Client: The target is a polymerase nucleotidyl transferase domain-containing protein from Bacteroidota.

Its sequence: MLDREQILNYLSANKAYFTSKYYVDKIGITGSFSRGDYTKNSDIDIVVFFNKEAKNNRIFRLYINLQEELEKHFHRNIDIIVNGKVLPAFQDKVLKETQYV

The starting minibinder: MSEEEKEEKRRKRKEETLKEMKEIKKYIKKNPGISEKKIFKVYSVMTIIPDMLDAPDQPDDEIDSALEEIYKILKSKN

A model of the two together, with the target as the first chain:
């Protein structure tokens, strides 16, 4: 069964690649995989902060392509959460649960 | 197209898109059955839209795709 360490190790090993290809500043996991209460059918919840260059490079396409690439790699539904400052109601929960690589 | 016409088109696009985002937020408030996970996903996409509206080329196709993705999320069974 896919576990928390496998996800974190993959993200960590490929962080430079995500920075270069997808303009990623920070990337981590949240949700059930971060808490440890995931099942074999759990979605993988990924938190991404894009750097400032992303807005000049078709940022919605970057978001979708990153999601698709991670879904292909892990064979799981991937939910990308952009932890921007425009979601104040949820920021505290996400910040507390998220483990960045 | 004149610079004045370009600025007016850009302003109208931004105004229309911001209005649509407000309607989406209003819909979420009126429908308390929408799951917390769907709300997170919708707001994640919505955080990207202002960057696209302020981009030099104002990419209409990407803005439309982002709004479509929001509606897809809200319509999903999950």

Consultant: All structures and binding changes here are computed predictions, not experimental observations.

Client: Is the binder mutation Glu62Lys deleterious to binding?

Consultant: Yes, severely so in the predictions. Glu62, in the binder's third helix, lies against the target's Arg58 and hydrogen-bonds to its Phe60 backbone. With lysine, no reliable bound arrangement emerges, perhaps because positive charge is unwelcome beside that arginine. The starting design remains the reference.

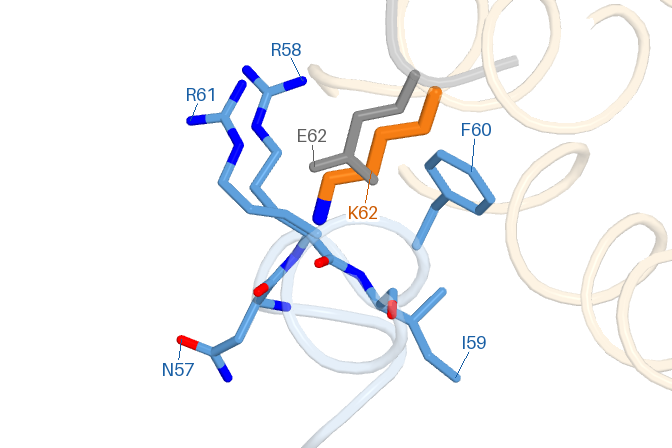
Glu62Lys, overlaid on the earlier design's pose, with the old side chain gray, the new orange, and target residues including Arg58 and Phe60 blue. Throughout, dashed lines are the polar contacts of just the one model drawn; the discussion ignores those that don't recur across predictions.

Client: Is it true that Pro50Glu would leave binding unaffected?

Consultant: No, predicted binding rises sharply. Neither residue makes a lasting target contact, though the binder's Glu62 gains a salt bridge to the target's Arg58. Position 50 lies within the second helix, so removing proline plausibly relieves backbone strain. This candidate becomes the reference.

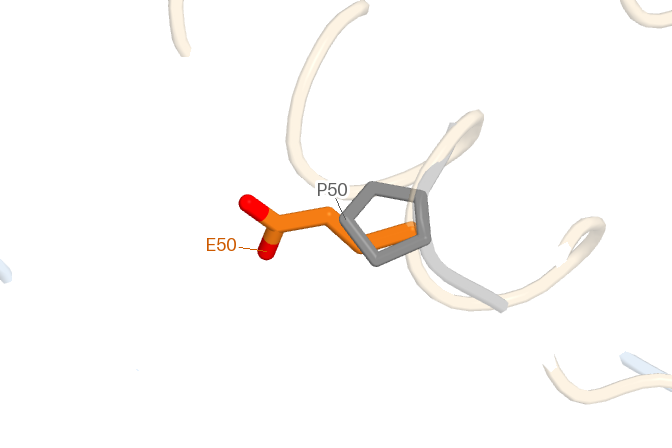
Pro50Glu, with no target residue near enough to draw.

Client: Is binding enhanced by Met52Ile?

Consultant: No, it is predicted to be essentially unaltered. Methionine, in the second helix, touches the target's Ile59 and Phe60; isoleucine reaches only Ile59. New contacts from the binder's Tyr43 and Thr47 to the target's loop around Val86 may compensate. Met52 stays.

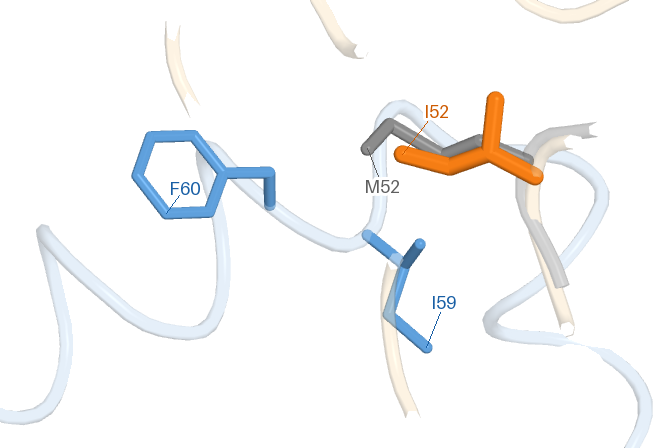
Met52Ile beside the target's Ile59 and Phe60.

Client: Would Glu36Asn tighten or loosen the grip?

Consultant: Neither, according to the predictions. This second-helix position trades a salt bridge with the target's Lys93 for contact with its Phe90, suggesting the charge pair is dispensable. The reference stands.

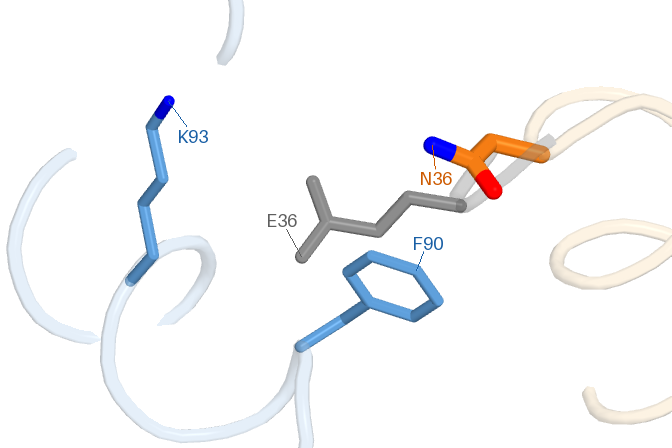
Glu36Asn beside the target's Phe90 and Lys93.

Client: Is Glu69Tyr deleterious?

Consultant: No, it is predicted to be neutral. Glutamate, in the third helix, rests on the target's Phe60, and tyrosine reaches its Ile64 as well. The extra contact brings no evident benefit, so Glu69 stays.

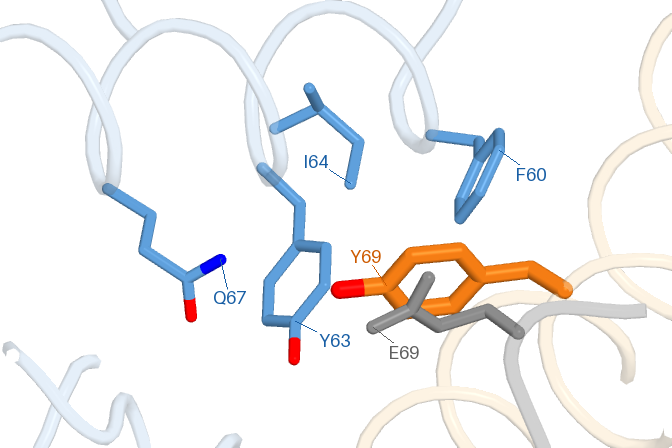
Glu69Tyr near the target's Phe60 and Ile64.

Client: Would Phe40Leu leave binding unaffected?

Consultant: No, binding is expected to rise. Leucine keeps this second-helix position's contacts with the target's Ile81 and Phe90 and adds its Val94, while the binder's Glu50 now meets the target's Val86. A smaller, branched side chain may sit better in this hydrophobic patch. This is the new reference.

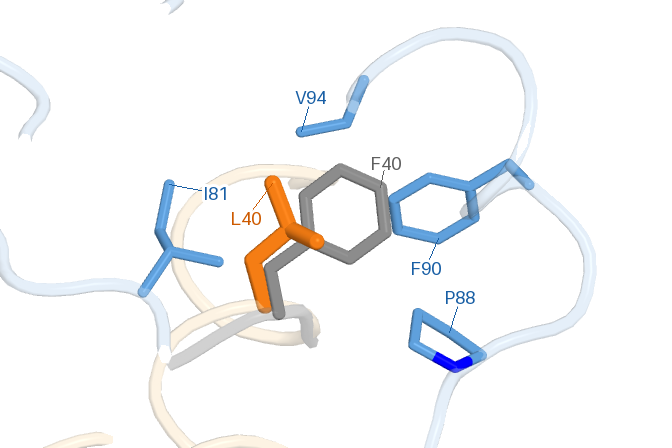
Phe40Leu among the target's Ile81, Phe90 and Val94.

Client: Is binding enhanced by Asp51Lys?

Consultant: No, the prediction is essentially unaltered. Aspartate, in the second helix, only grazes the target's Lys55 and Ile59, while lysine lies against Ile59. Charge seems to matter little here, and Asp51 stays.

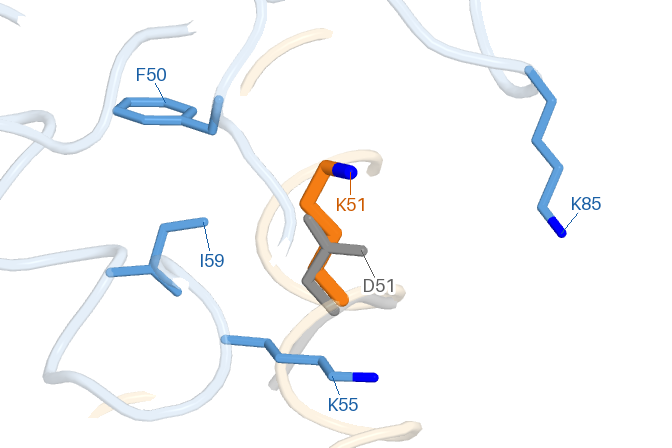
Asp51Lys near the target's Lys55 and Ile59.

Client: Would Lys41Phe tighten or loosen the grip?

Consultant: Loosen it greatly, by the predictions. Lys41, in the second helix, forms a salt bridge with Asp79 on a target strand. Phenylalanine touches the target's Tyr63 instead, which apparently cannot make up for the lost charge pair. The reference keeps lysine.

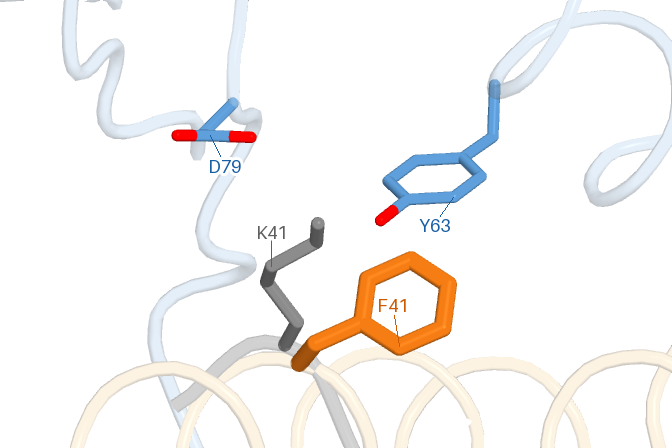
Lys41Phe near the target's Tyr63 and Asp79.

Client: Is Ala66Met deleterious?

Consultant: Yes, the predicted loss is large. Both residues touch the target's Phe60 from the third helix, but with methionine the binder's Met52 loses the target's Ile59 and Phe60, and its Lys37 no longer rests against the target's Asp79. The added bulk probably crowds a tight fit. Ala66 stays.

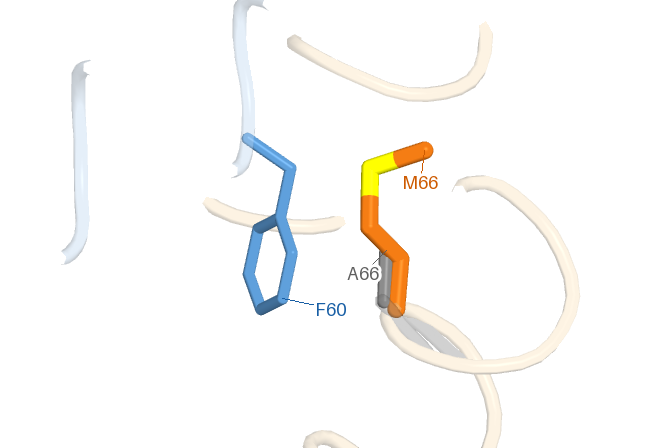
Ala66Met beside the target's Phe60.

Client: Is it true that Met52Phe would leave binding unaffected?

Consultant: No, predicted binding drops. Phenylalanine retains the target's Ile59 but loses its Phe60, which the binder's Val45 now touches. Isoleucine lost that contact harmlessly, so the ring's bulk or rigidity may be the problem. The reference is unchanged.

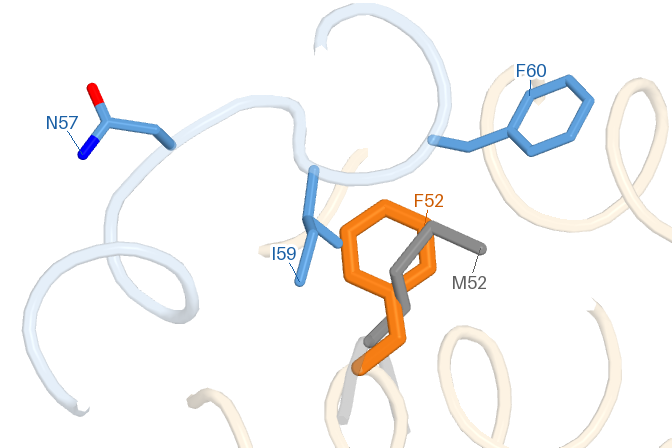
Met52Phe near the target's Ile59 and Phe60.

Client: Is binding enhanced by Glu50Leu?

Consultant: No, it is essentially unaltered in the predictions. Both side chains touch the target's Val86, so glutamate's charge seems unnecessary and a hydrophobic replacement no better. Glu50 stays.

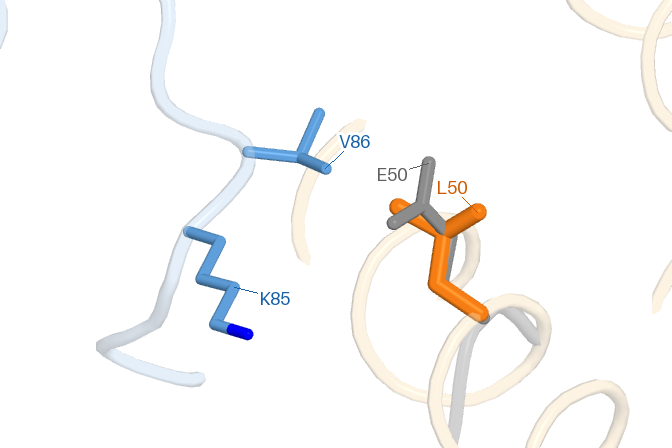
Glu50Leu near the target's Lys85 and Val86.

Client: Would Val45Trp tighten or loosen the grip?

Consultant: It is predicted to loosen it. Valine, in the second helix, meets the target's Tyr63, and tryptophan adds its Phe60 and Ile64. However, the binder's Ile48 and Glu69 lose Phe60, and its Asp61 loses a salt bridge to the target's Arg58. The large ring seems to displace its neighbors, so Val45 stays.

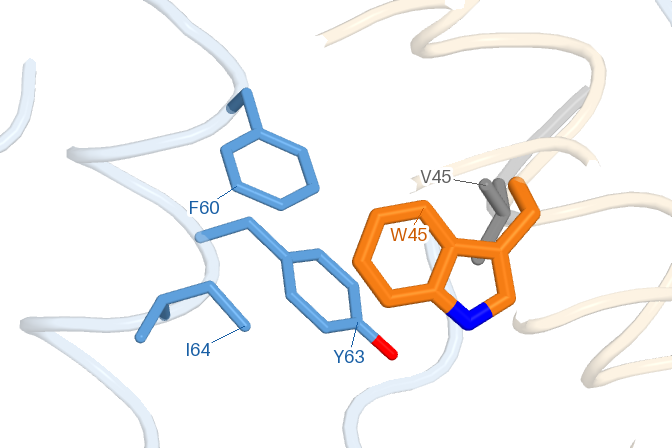
Val45Trp beside the target's Phe60, Tyr63 and Ile64.

Client: Is Glu62Arg deleterious?

Consultant: Yes, strongly, in the predictions. Arginine gives up the target's Arg58 and Phe60, touching and hydrogen-bonding to its Asn57 instead. The binder's Asp61 also loses its salt bridge to Arg58, and its Met52 leaves the target's Ile59. As with lysine, charge repulsion is a likely cause. The reference holds.

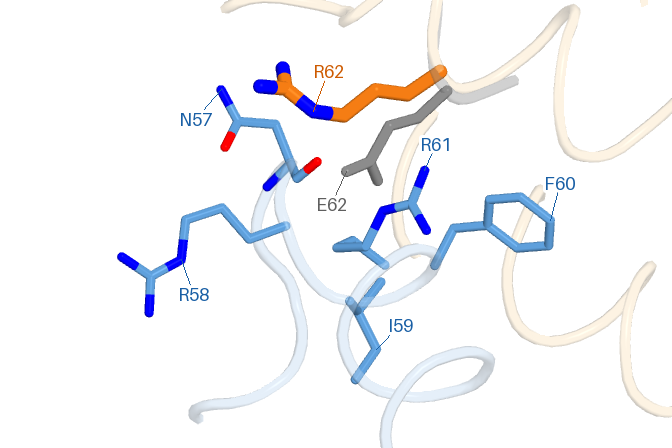
Glu62Arg near the target's Asn57, Arg58 and Phe60.

Client: Would Met52Gly leave binding unaffected?

Consultant: No, binding is expected to drop. Glycine loses both Ile59 and Phe60 of the target, and the binder's Glu50 slips off the target's Val86. Taken with isoleucine and phenylalanine, this suggests the position needs a medium-sized aliphatic side chain. Met52 stays.

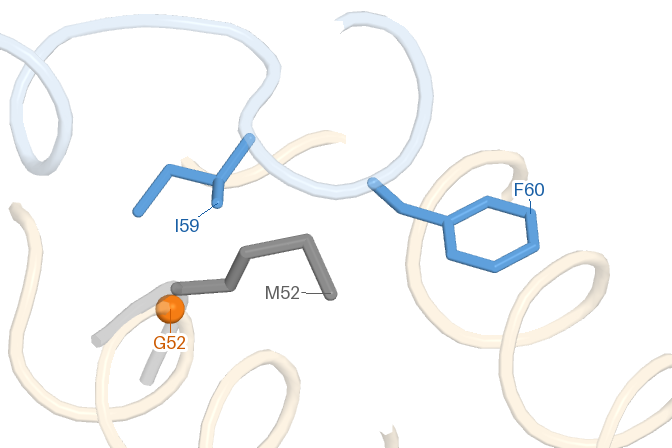
Met52Gly near the target's Ile59 and Phe60.

Client: Is binding enhanced by Glu50Tyr?

Consultant: No, predicted binding is about the same, although tyrosine loses the contact with the target's Val86. Glutamate, leucine and tyrosine all fare alike, supporting the idea that the earlier gain comes from removing proline. The reference keeps Glu50.

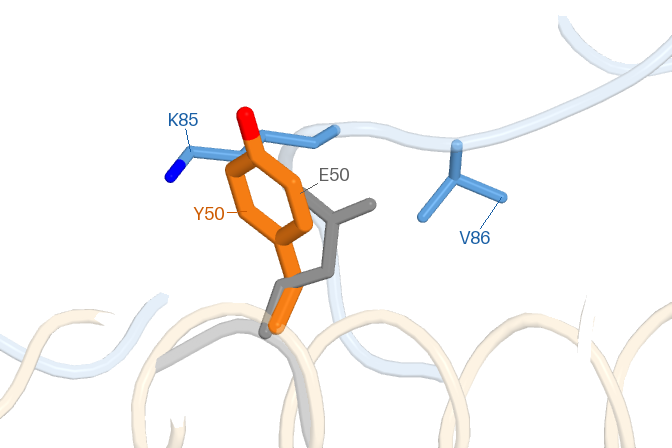
Glu50Tyr near the target's Lys85 and Val86.

Client: Would Pro56Glu tighten or loosen the grip?

Consultant: Tighten it, the predictions say. Proline, in the loop between the binder's second and third helices, only brushes the target's Asn56. Glutamate settles against that residue and hydrogen-bonds to it through its own backbone, so the gain may owe more to a freed backbone than to charge. This candidate becomes the reference.

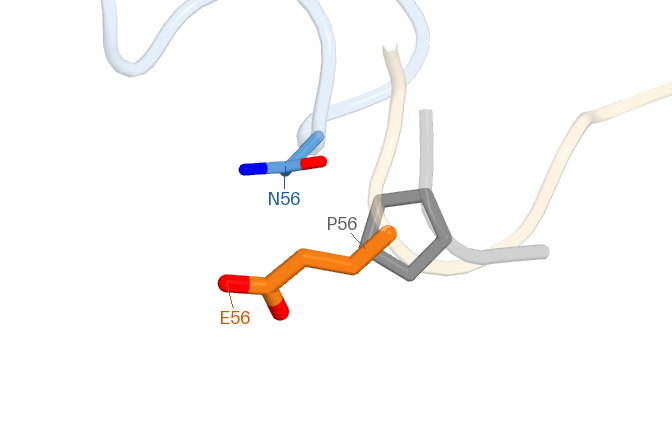
Pro56Glu beside the target's Asn56.

Client: Is Glu62Tyr deleterious?

Consultant: Yes, it is predicted to weaken binding. Tyrosine still touches the target's Arg58 and Phe60 and makes additional hydrogen bonds to the target backbone, but cannot form the salt bridge. The binder's Glu56 also loses the target's Asn56, and its Ser65 loses Phe60. The extra bonds apparently do not compensate, so Glu62 stays.

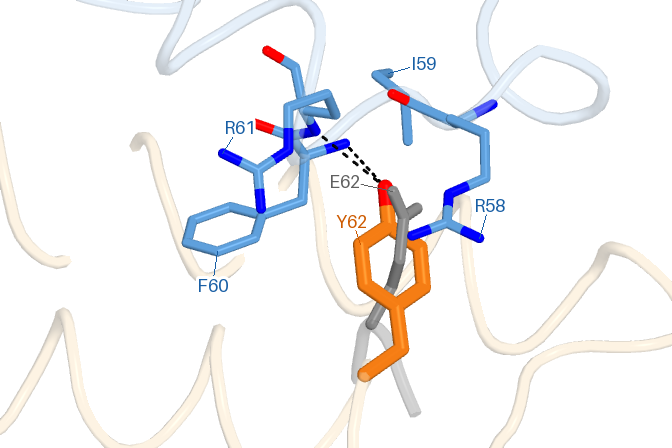
Glu62Tyr near the target's Arg58, Phe60 and Arg61.

Client: Is it true that Glu62Gly would leave binding unaffected?

Consultant: No, predicted binding drops. Glycine only grazes the target's Phe60, giving up the salt bridge to its Arg58 and the hydrogen bond to its Arg61 backbone. Uncharged replacements hurt and positive ones hurt far more, which points to a need for negative charge. The reference is unchanged.

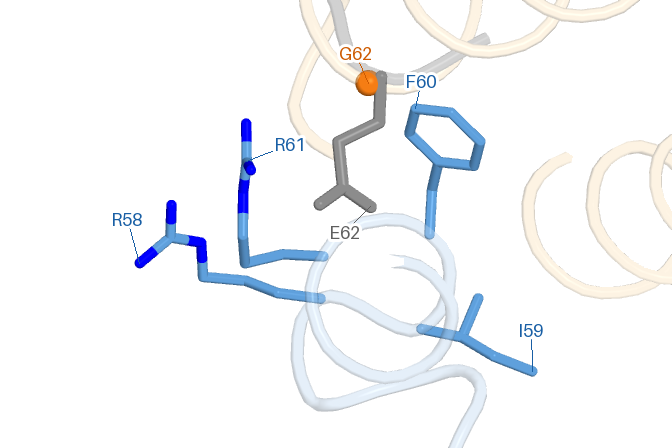
Glu62Gly near the target's Arg58, Phe60 and Arg61.

Client: Which design comes out best overall?

Consultant: The one carrying Phe40Leu, Pro50Glu and Pro56Glu. It is predicted to bind far better than the start, with a confidently modelled interface.

Its sequence: MSEEEKEEKRRKRKEETLKEMKEIKKYIKKNPGISEKKILKVYSVMTIIEDMLDAEDQPDDEIDSALEEIYKILKSKN

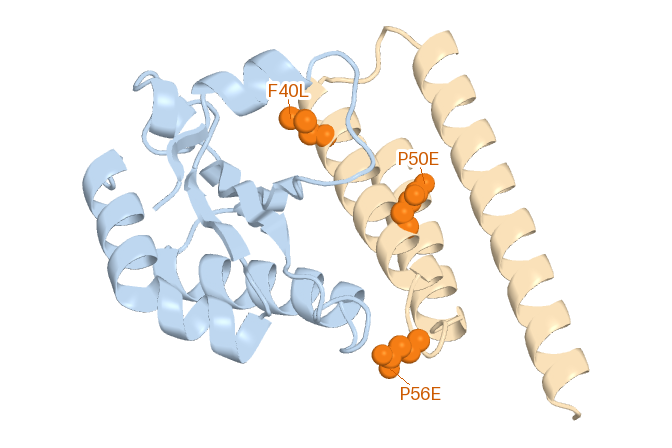
The final complex, with the target pale blue, the binder pale orange and the mutated side chains as orange spheres.

Client: What does this target want from a binder?

Consultant: The predictions favor complementary charges around a closely fitted hydrophobic center. Binder position 41 wants a positive side chain for the target's Asp79, and position 62 a negative one for its Arg58.

Medium-sized aliphatic side chains suit the hydrophobic patches: leucine at binder position 40 against the target's Ile81, Phe90 and Val94, and methionine or isoleucine at 52 against its Ile59. Compact residues are favored at binder positions 45 and 66, facing the target's Tyr63 and Phe60 respectively. The binder's Lys37, Ser44, Thr47 and Ile48 also line the modelled interface, though no candidate tests them, while positions 36, 51 and 69 tolerate the replacements tried.

The predictions argue against proline at binder positions 50 and 56, losing the charge at 41 or 62, glycine or phenylalanine at 52, and bulk at 45 or 66, where a larger side chain costs its neighbors their contacts.